A tyrosine on a loop of the target, a putative bacterial 3-methyladenine DNA glycosylase, is the landmark of this binding site: three helices of a 70-residue minibinder gather around it. All complexes described here are computer models, so both the structures and the binding outcomes are predicted rather than measured.

Target sequence: MKLTYDFYNRHVVEVAKDLLGKKLVWGEFEGIITETEAYRGLDDAASHAALGMTSRSQIMFGPPGHVYVYLIYGMYHCLNIVTEESGQPSAVLIRGLKLSDVYLNGPGKICRHLNIDRTHNNLCLVNHDSMYLMEGITNPTYQETARVGIKKAVDKLWRFIITPEEMYHL

Starting binder: PQALTDNAKEGIEQLREDGVSQEAIDLYIEAVQNDDMEVLLEFLDKIEKENPEDGGIQYEVKTFREEFFQ

Backbone model:
């Protein structure tokens, strides 16, 4: 039922697409992932790992299926899921999450609503009792676009978002 | 004014790395040290105006407004 190691141990773009429609469970919260972005350090100038391993980007080089939570300008957190085998720096940013009563359409909104912060960094989605992913909607229709708000590598269409038509039925 | 937290110090370093002006960084520091949301709004307006072609900064300003000001 939970997504396994093999789900996450794939190319970051494939995982980012396949995460659309999956259910994120965190304690009492559950929601459908509606928007993702892929980041890959070896060939992606927009990645935190583009300039190599730092203490911040170190988790991207680690095992797939771990969350990577970081803080932007001291103000809000972003939830990412590490992909690909250890040594390949890559992660998927979760940008949209639909709960039963609210649509969280921003990475900071997701973390604020779910109370996710850096204390959850490096948590393993494969093994954790309270935070994990599972199947949800099978093969939702989605669009591919450039990633939001980046200046580098804008030719990569590594943002994936469930279509408005599909979203309406969630 | 309060001492800068570790999170705020990290935020300042991120702002410097993104090329944000020192005048804007000073507003950010004032806002966080005095818990002053009006000064924080001035900070956001300033970095938006000063960095019109920086997609990363424009995204962060939009996100901050949605998170804190609606």
């Amino acid at each position: 039922m939970k997504l396994t190691y093999d789900f996450y141990n794939r190319h970051v773009v494939e995982v980012a697409k396949d995460l659309l429609g999956k259910k994120l469970v965190w304690g009492e919260f559950e929601g459908i992932i509606t928007e993702t972005e892929a980041y890959r350090g070896l060939d992606d100038a927009a990645s935190h790992a583009a300039l190599g391993m730092t203490s911040r980007s170190q988790i991207m080089f680690g095992p797939p299926g771990h969350v990577y939570v970081y803080l932007i300008y001291g103000m809000y957190h972003c939830l990412n899921i590490v992909t690909e085998e250890s040594g390949q720096p890559s992660a998927v940013l979760i940008r949209g999450l639909k709960l039963s009563d609210v649509y969280l359409n921003g990475p900071g909104k997701i973390c604020r609503h779910l109370n996710i912060d850096r204390t959850h960094n490096n948590l393993c989605l494969v093994n954790h009792d309270s935070m994990y992913l599972m199947e949800g909607i099978t093969n939702p229709t989605y669009q591919e676009t450039a990633r939001v708000g980046i200046k580098k590598a804008v030719d990569k269409l590594w943002r994936f978002i469930i279509t408005p038509e599909e979203m309406y039925h969630l | 004014p309060q001492a800068l937290t570790d999170n705020a110090k990290e935020g300042i370093e991120q702002l410097r790395e993104d090329g944000v002006s020192q005048e804007a960084i000073d507003l950010y520091i004032e806002a966080v040290q005095n818990d002053d949301m009006e000064v924080l709004l001035e900070f956001l307006d300033k970095i938006e105006k000063e960095n019109p072609e920086d997609g990363g900064i424009q995204y962060e300003v939009k996100t901050f407004r949605e998170e804190f000001f609606q």

Binder residues Q14, L15, E60 and F64 lie against that tyrosine, target Y73, while binder D18 hydrogen-bonds to it and Y28 to its backbone. Helix 4 of the binder also covers target strand residues I72, M75 and Y76, and binder E10 forms a salt bridge with target R118. Each mutant is compared with the parent sequence, meaning the best design so far.

## Mutant 1: G11W/G56T

The double swap G11W/G56T is predicted to be deleterious. Binder G11, in helix 1, only grazes target Y73 and G74, and binder G56, in helix 4, has no consistent partner. The mutant cannot be placed reliably on the target. Crowding by the tryptophan is plausible, but either swap could be responsible.

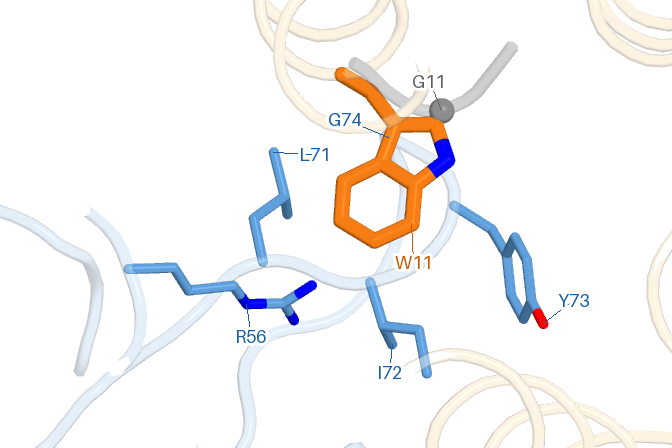
G11W near target L71, Y73 and G74, with the old side chain gray, the new one orange and target residues blue. Here and below, any dashes link polar atoms that lie close in one sampled model; only those that persist from model to model count as bonds in the text.

## Mutant 2: E60F/T63L

Predicted affinity is higher with E60F/T63L, both in helix 4. F60 keeps the glutamate's contacts with target I72 and Y73 and adds M75. L63 touches target Y76, as the threonine did, and also reaches P107. Binder Y28 now meets target M75 too. Nonpolar side chains probably suit this largely hydrophobic patch better, though the swaps cannot be credited separately. Both enter the parent sequence.

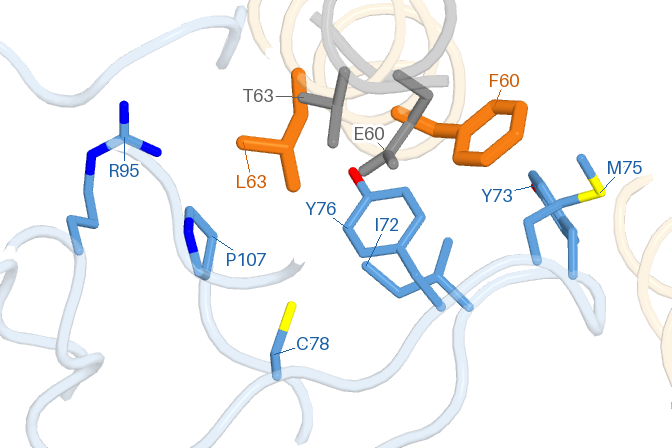
E60F/T63L with target I72, Y73, M75, Y76 and P107.

## Mutant 3: D54Y/E67M

The calculation favors D54Y/E67M, and both swaps are kept. In a binder loop, Y54 rests against target K151, where the aspartate had no stable contact. In helix 4, E67 hydrogen-bonded to the backbone of target G108 and K109. M67 instead lies along target Y76, G108, K109 and R112, bonding to R112 through its own backbone.

The binder also shifts, gaining hydrogen bonds from N7 to target R118, Y59 to target R95, and the G56 backbone to that of target G149. Binder K62 leaves target V148 and G149, and binder E66 loses a salt bridge to target R95. The benefit may come from this whole rearrangement.

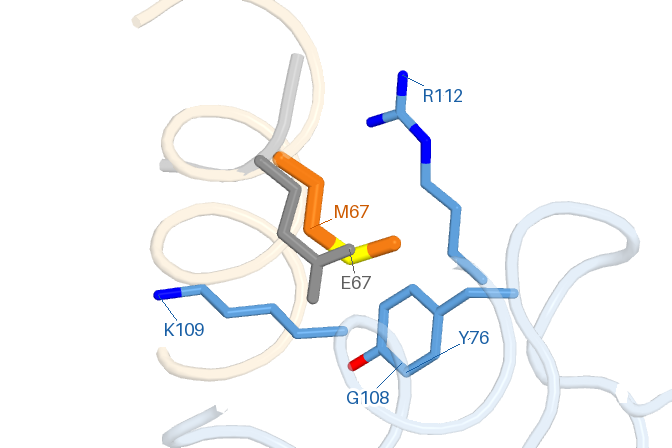
E67M beside target Y76, G108, K109 and R112, with the old binder overlaid on the new pose.

## Mutant 4: F60P

F60P is predicted to be strongly deleterious. The phenylalanine spanned target I72, Y73, M75 and Y76, and with proline no dependable binding arrangement emerges. Proline removes the aromatic surface and lacks the backbone amide hydrogen a helix uses, so it probably harms both the packing and helix 4 itself.

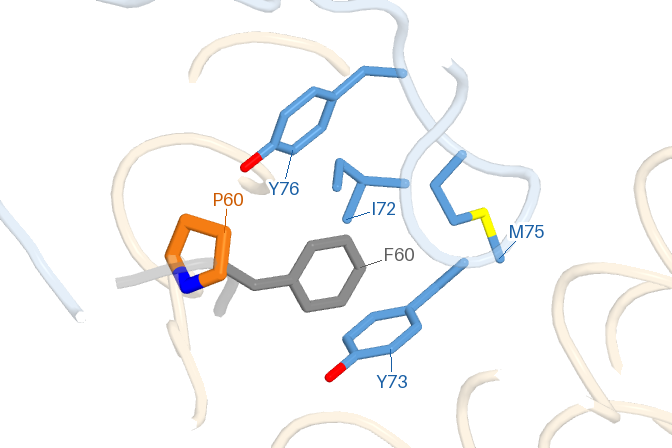
F60P laid onto the earlier pose, with target I72, Y73, M75 and Y76.

## Mutant 5: F68Y

F68Y, in helix 4, is predicted to be beneficial and joins the parent sequence. Either ring leans on target R112. The added hydroxyl makes the side chain more polar, but no new interaction appears, so the contacts leave the gain unexplained.

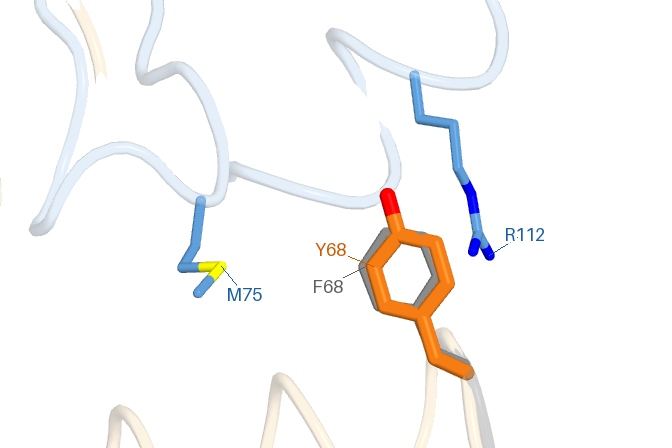
F68Y with target M75 and R112.

## Mutant 6: L63F

With L63F, predicted affinity is much lower. Leucine fitted against target Y76, G106, P107 and K109, whereas phenylalanine meets Y76, G108 and K109. Hydrogen bonds from binder G56 to target G149 and binder M67 to target R112 disappear, suggesting that the bulkier ring disturbs the seating of helix 4.

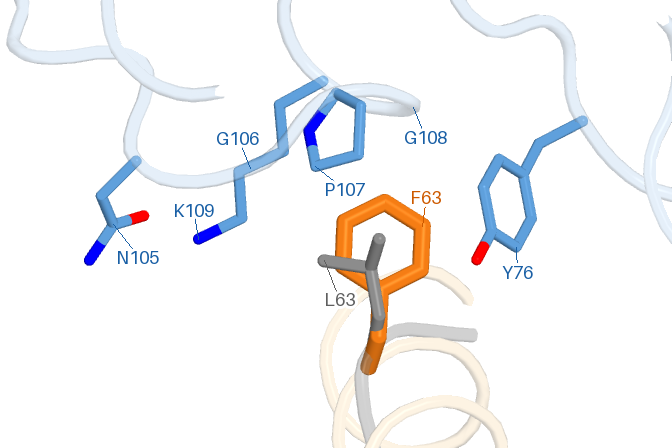
L63F among target Y76, G106, P107, G108 and K109.

## Mutant 7: L15W

The helix 1 swap L15W is heavily disfavored by the calculation. Both side chains touch target Y73, and binder Q14 and Y59 even gain some packing. However, binder F60 loses target I72, binder L63 loses target Y76, and binder G56 no longer bonds to target G149. Making room for the indole may compromise the fit elsewhere.

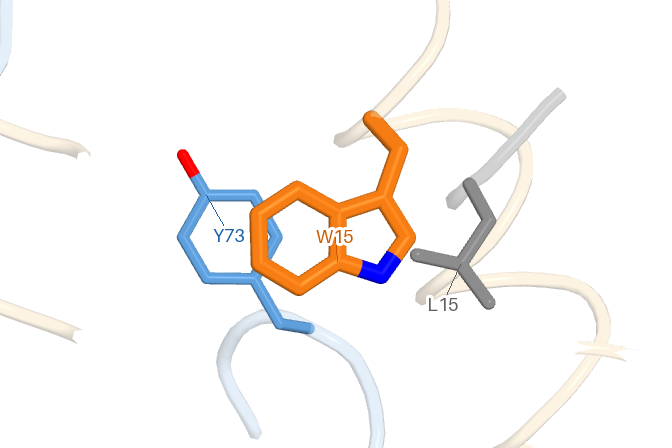
L15W next to target Y73.

## Mutant 8: Y54D/Y59D

Y54D/Y59D is predicted to be neutral. D54 stays against target K151 and adds a salt bridge to it. In helix 4, D59 turns the tyrosine's hydrogen bond with target R95 into a salt bridge, keeping target V148 but losing P107. The charge pairs may simply offset the lost packing and the cost of stripping water from carboxylates. The parent sequence retains both tyrosines.

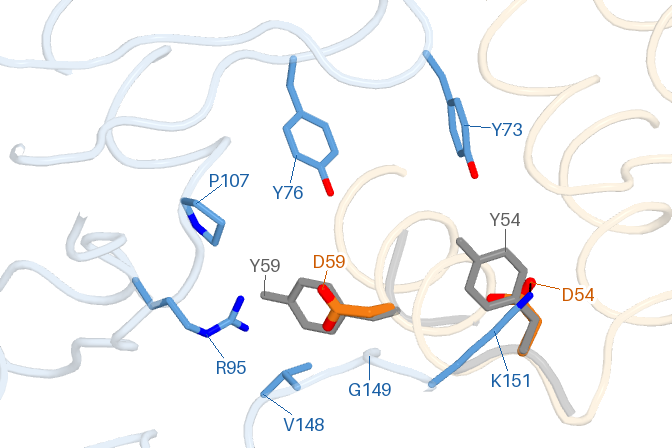
Y54D/Y59D with target R95, P107, V148 and K151.

## Mutant 9: Y59W/F60W

Predicted affinity falls sharply for Y59W/F60W. W59 gives up the hydrogen bond to target R95 and the packing against P107, and only brushes V148 and G149. W60 holds target I72, Y73 and M75 but loses Y76, which binder F64 now touches. The larger rings seem to fit less well, though their separate effects are unknown.

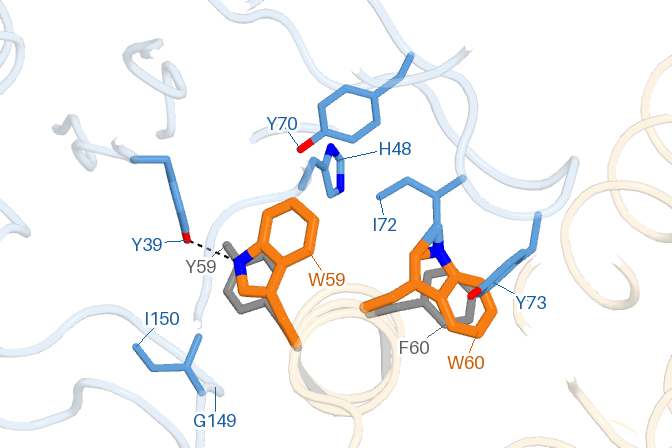
Y59W/F60W near target I72, Y73 and G149, with the old binder overlaid on the new pose.

## Mutant 10: E10R/E66P

The calculation strongly disfavors E10R/E66P. Both glutamates formed salt bridges, E10 with target R118 and E66 with target K109, and the mutant yields no trustworthy complex. R10 would face a like charge and P66 could distort helix 4, so either or both may cause the decline.

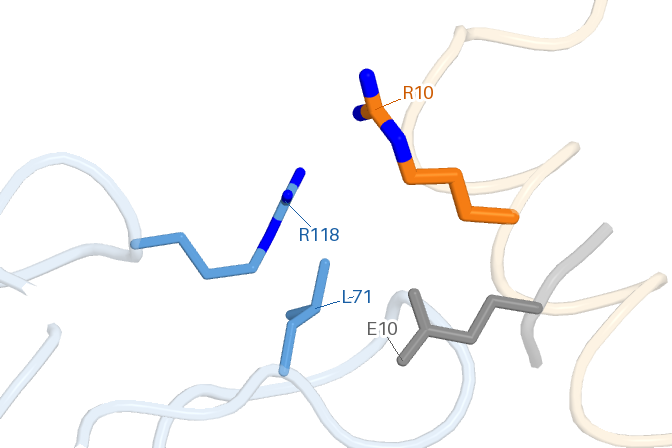
E10R with target L71 and R118.

## Mutant 11: M67Q

M67Q gives a far lower predicted affinity. Like the earlier glutamate, glutamine hydrogen-bonds to the backbone of target G108 and K109, but it lacks methionine's contacts with target Y76 and R112. Binder Y54 and L63 also lose packing. The polar bonds apparently cannot replace a flexible, nonpolar side chain here.

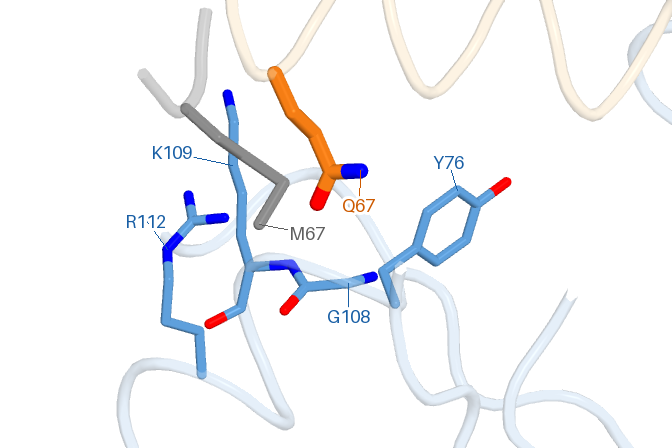
M67Q beside target Y76, G108, K109 and R112.

## Mutant 12: Y59I/F60V

Y59I/F60V is predicted to be highly deleterious. The binder moves, and I59 meets target Y39 and A46 instead of R95, P107 and V148. V60 keeps target I72 and Y73 but misses M75 and Y76. New salt bridges, binder D18 to target R56 and binder E48 to target K151, do not compensate. These shorter, beta-branched residues probably cover the site poorly and suit a helix less.

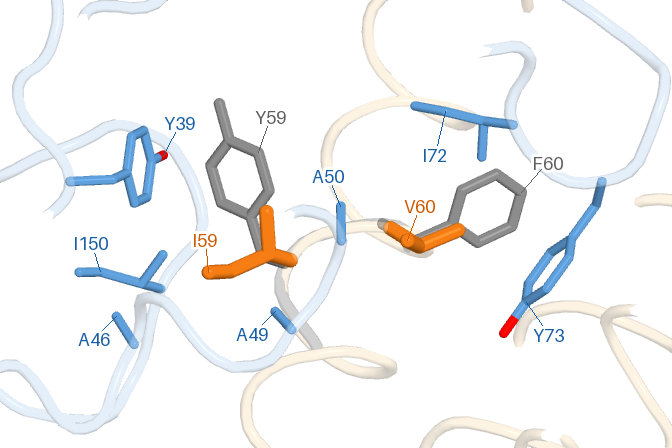
Y59I/F60V near target Y39, A46, I72 and Y73, with the old binder overlaid on the new pose.

## Mutant 13: L15Y

For L15Y, predicted affinity is much lower. Tyrosine preserves the contact with target Y73, but binder F60 parts from target I72 and binder L63 from target G106. Together with L15W, this suggests that a large aromatic at position 15 unsettles helix 4 packing.

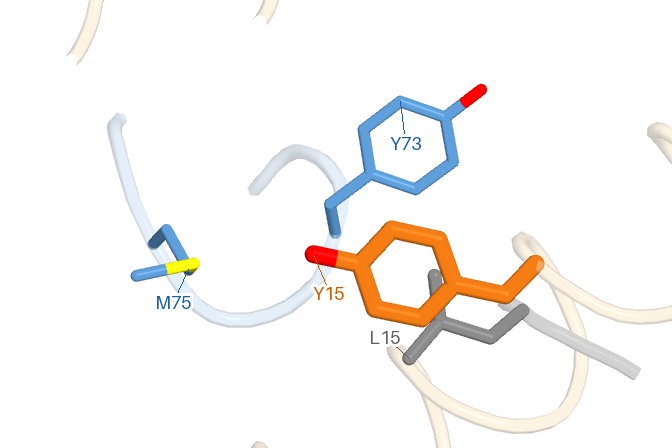
L15Y with target Y73 and M75.

## Mutant 14: L63G

L63G is strongly disfavored by the calculation. Of leucine's broad contact, only a faint touch on target Y76 remains. Binder M67 also loses target K109, and binder Y68 loses target R112. Glycine likely leaves a gap and loosens the helix. Since phenylalanine also fares badly, an intermediate size appears to fit best.

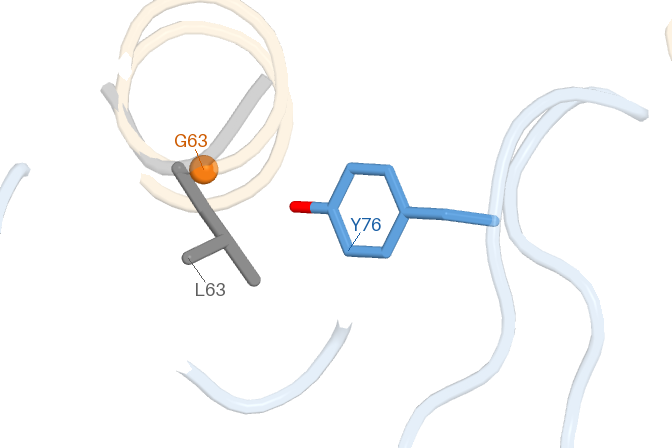
L63G beside target Y76, with the old binder overlaid on the new pose.

## Mutant 15: G11F

A large drop in predicted affinity follows G11F. Glycine sat just within reach of target Y73 and G74, and the mutant has no reliable placement. This single swap echoes G11W/G56T and suggests that helix 1 passes too close to the target loop to admit a ring.

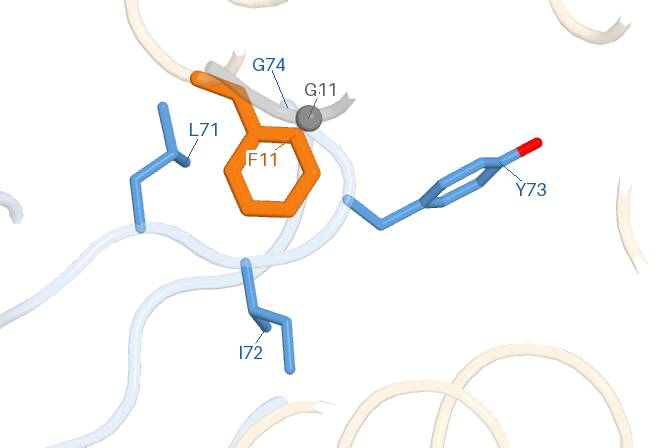
G11F with target L71, I72, Y73 and G74.

## Mutant 16: F64M

F64M, in helix 4, is predicted to be beneficial and is kept. In the parent sequence phenylalanine touched only target M75, while methionine reaches both M75 and Y76. Its flexible chain may follow the strand more closely, outweighing the lost contacts of binder L63 with target G106 and binder Y68 with target R112.

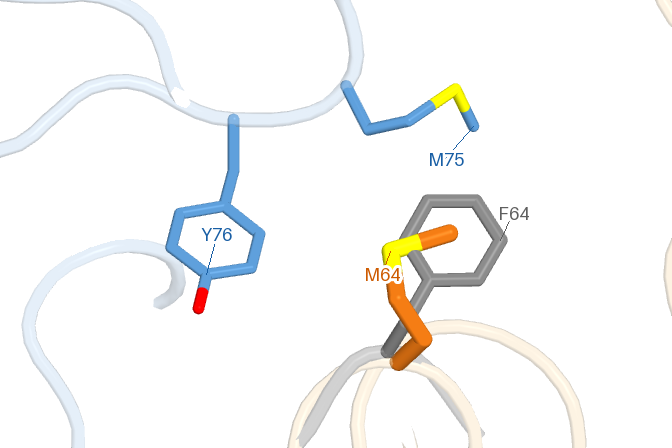
F64M with target M75 and Y76.

## What the target wants

The best design overall carries D54Y/E60F/T63L/F64M/E67M/F68Y, and its predicted affinity is far higher than that of the starting binder, with a confidently modeled interface.

Final binder: PQALTDNAKEGIEQLREDGVSQEAIDLYIEAVQNDDMEVLLEFLDKIEKENPEYGGIQYFVKLMREMYFQ

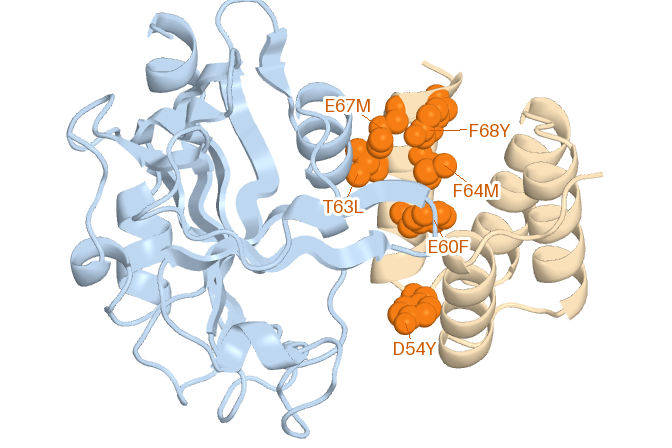
The final complex, with the target pale blue, the binder pale orange and side chains that differ from the start as orange spheres.

The predictions favor a nonpolar face on binder helix 4, sized to its partners: phenylalanine at 60 across target I72, Y73, M75 and Y76, leucine at 63 against target Y76 and P107, and methionines at 64 and 67 spanning target M75, Y76, K109 and R112. Tyrosine is preferred to phenylalanine at binder position 68, for unclear reasons. Positions 54 and 59, facing target K151 and R95, do about equally well as a pair of tyrosines or of aspartates.

The favored designs keep G11 and L15 beside target Y73, along with hydrogen bonds from binder Q14, D18 and Y28, which no mutant tests. They also retain binder E10 and E66, which end up opposite target R118 and K109. The calculations argue against large aromatics at binder positions 11 and 15, glycine or phenylalanine at 63, glutamine at 67, paired tryptophans or beta-branched residues at 59 and 60, and proline within helix 4.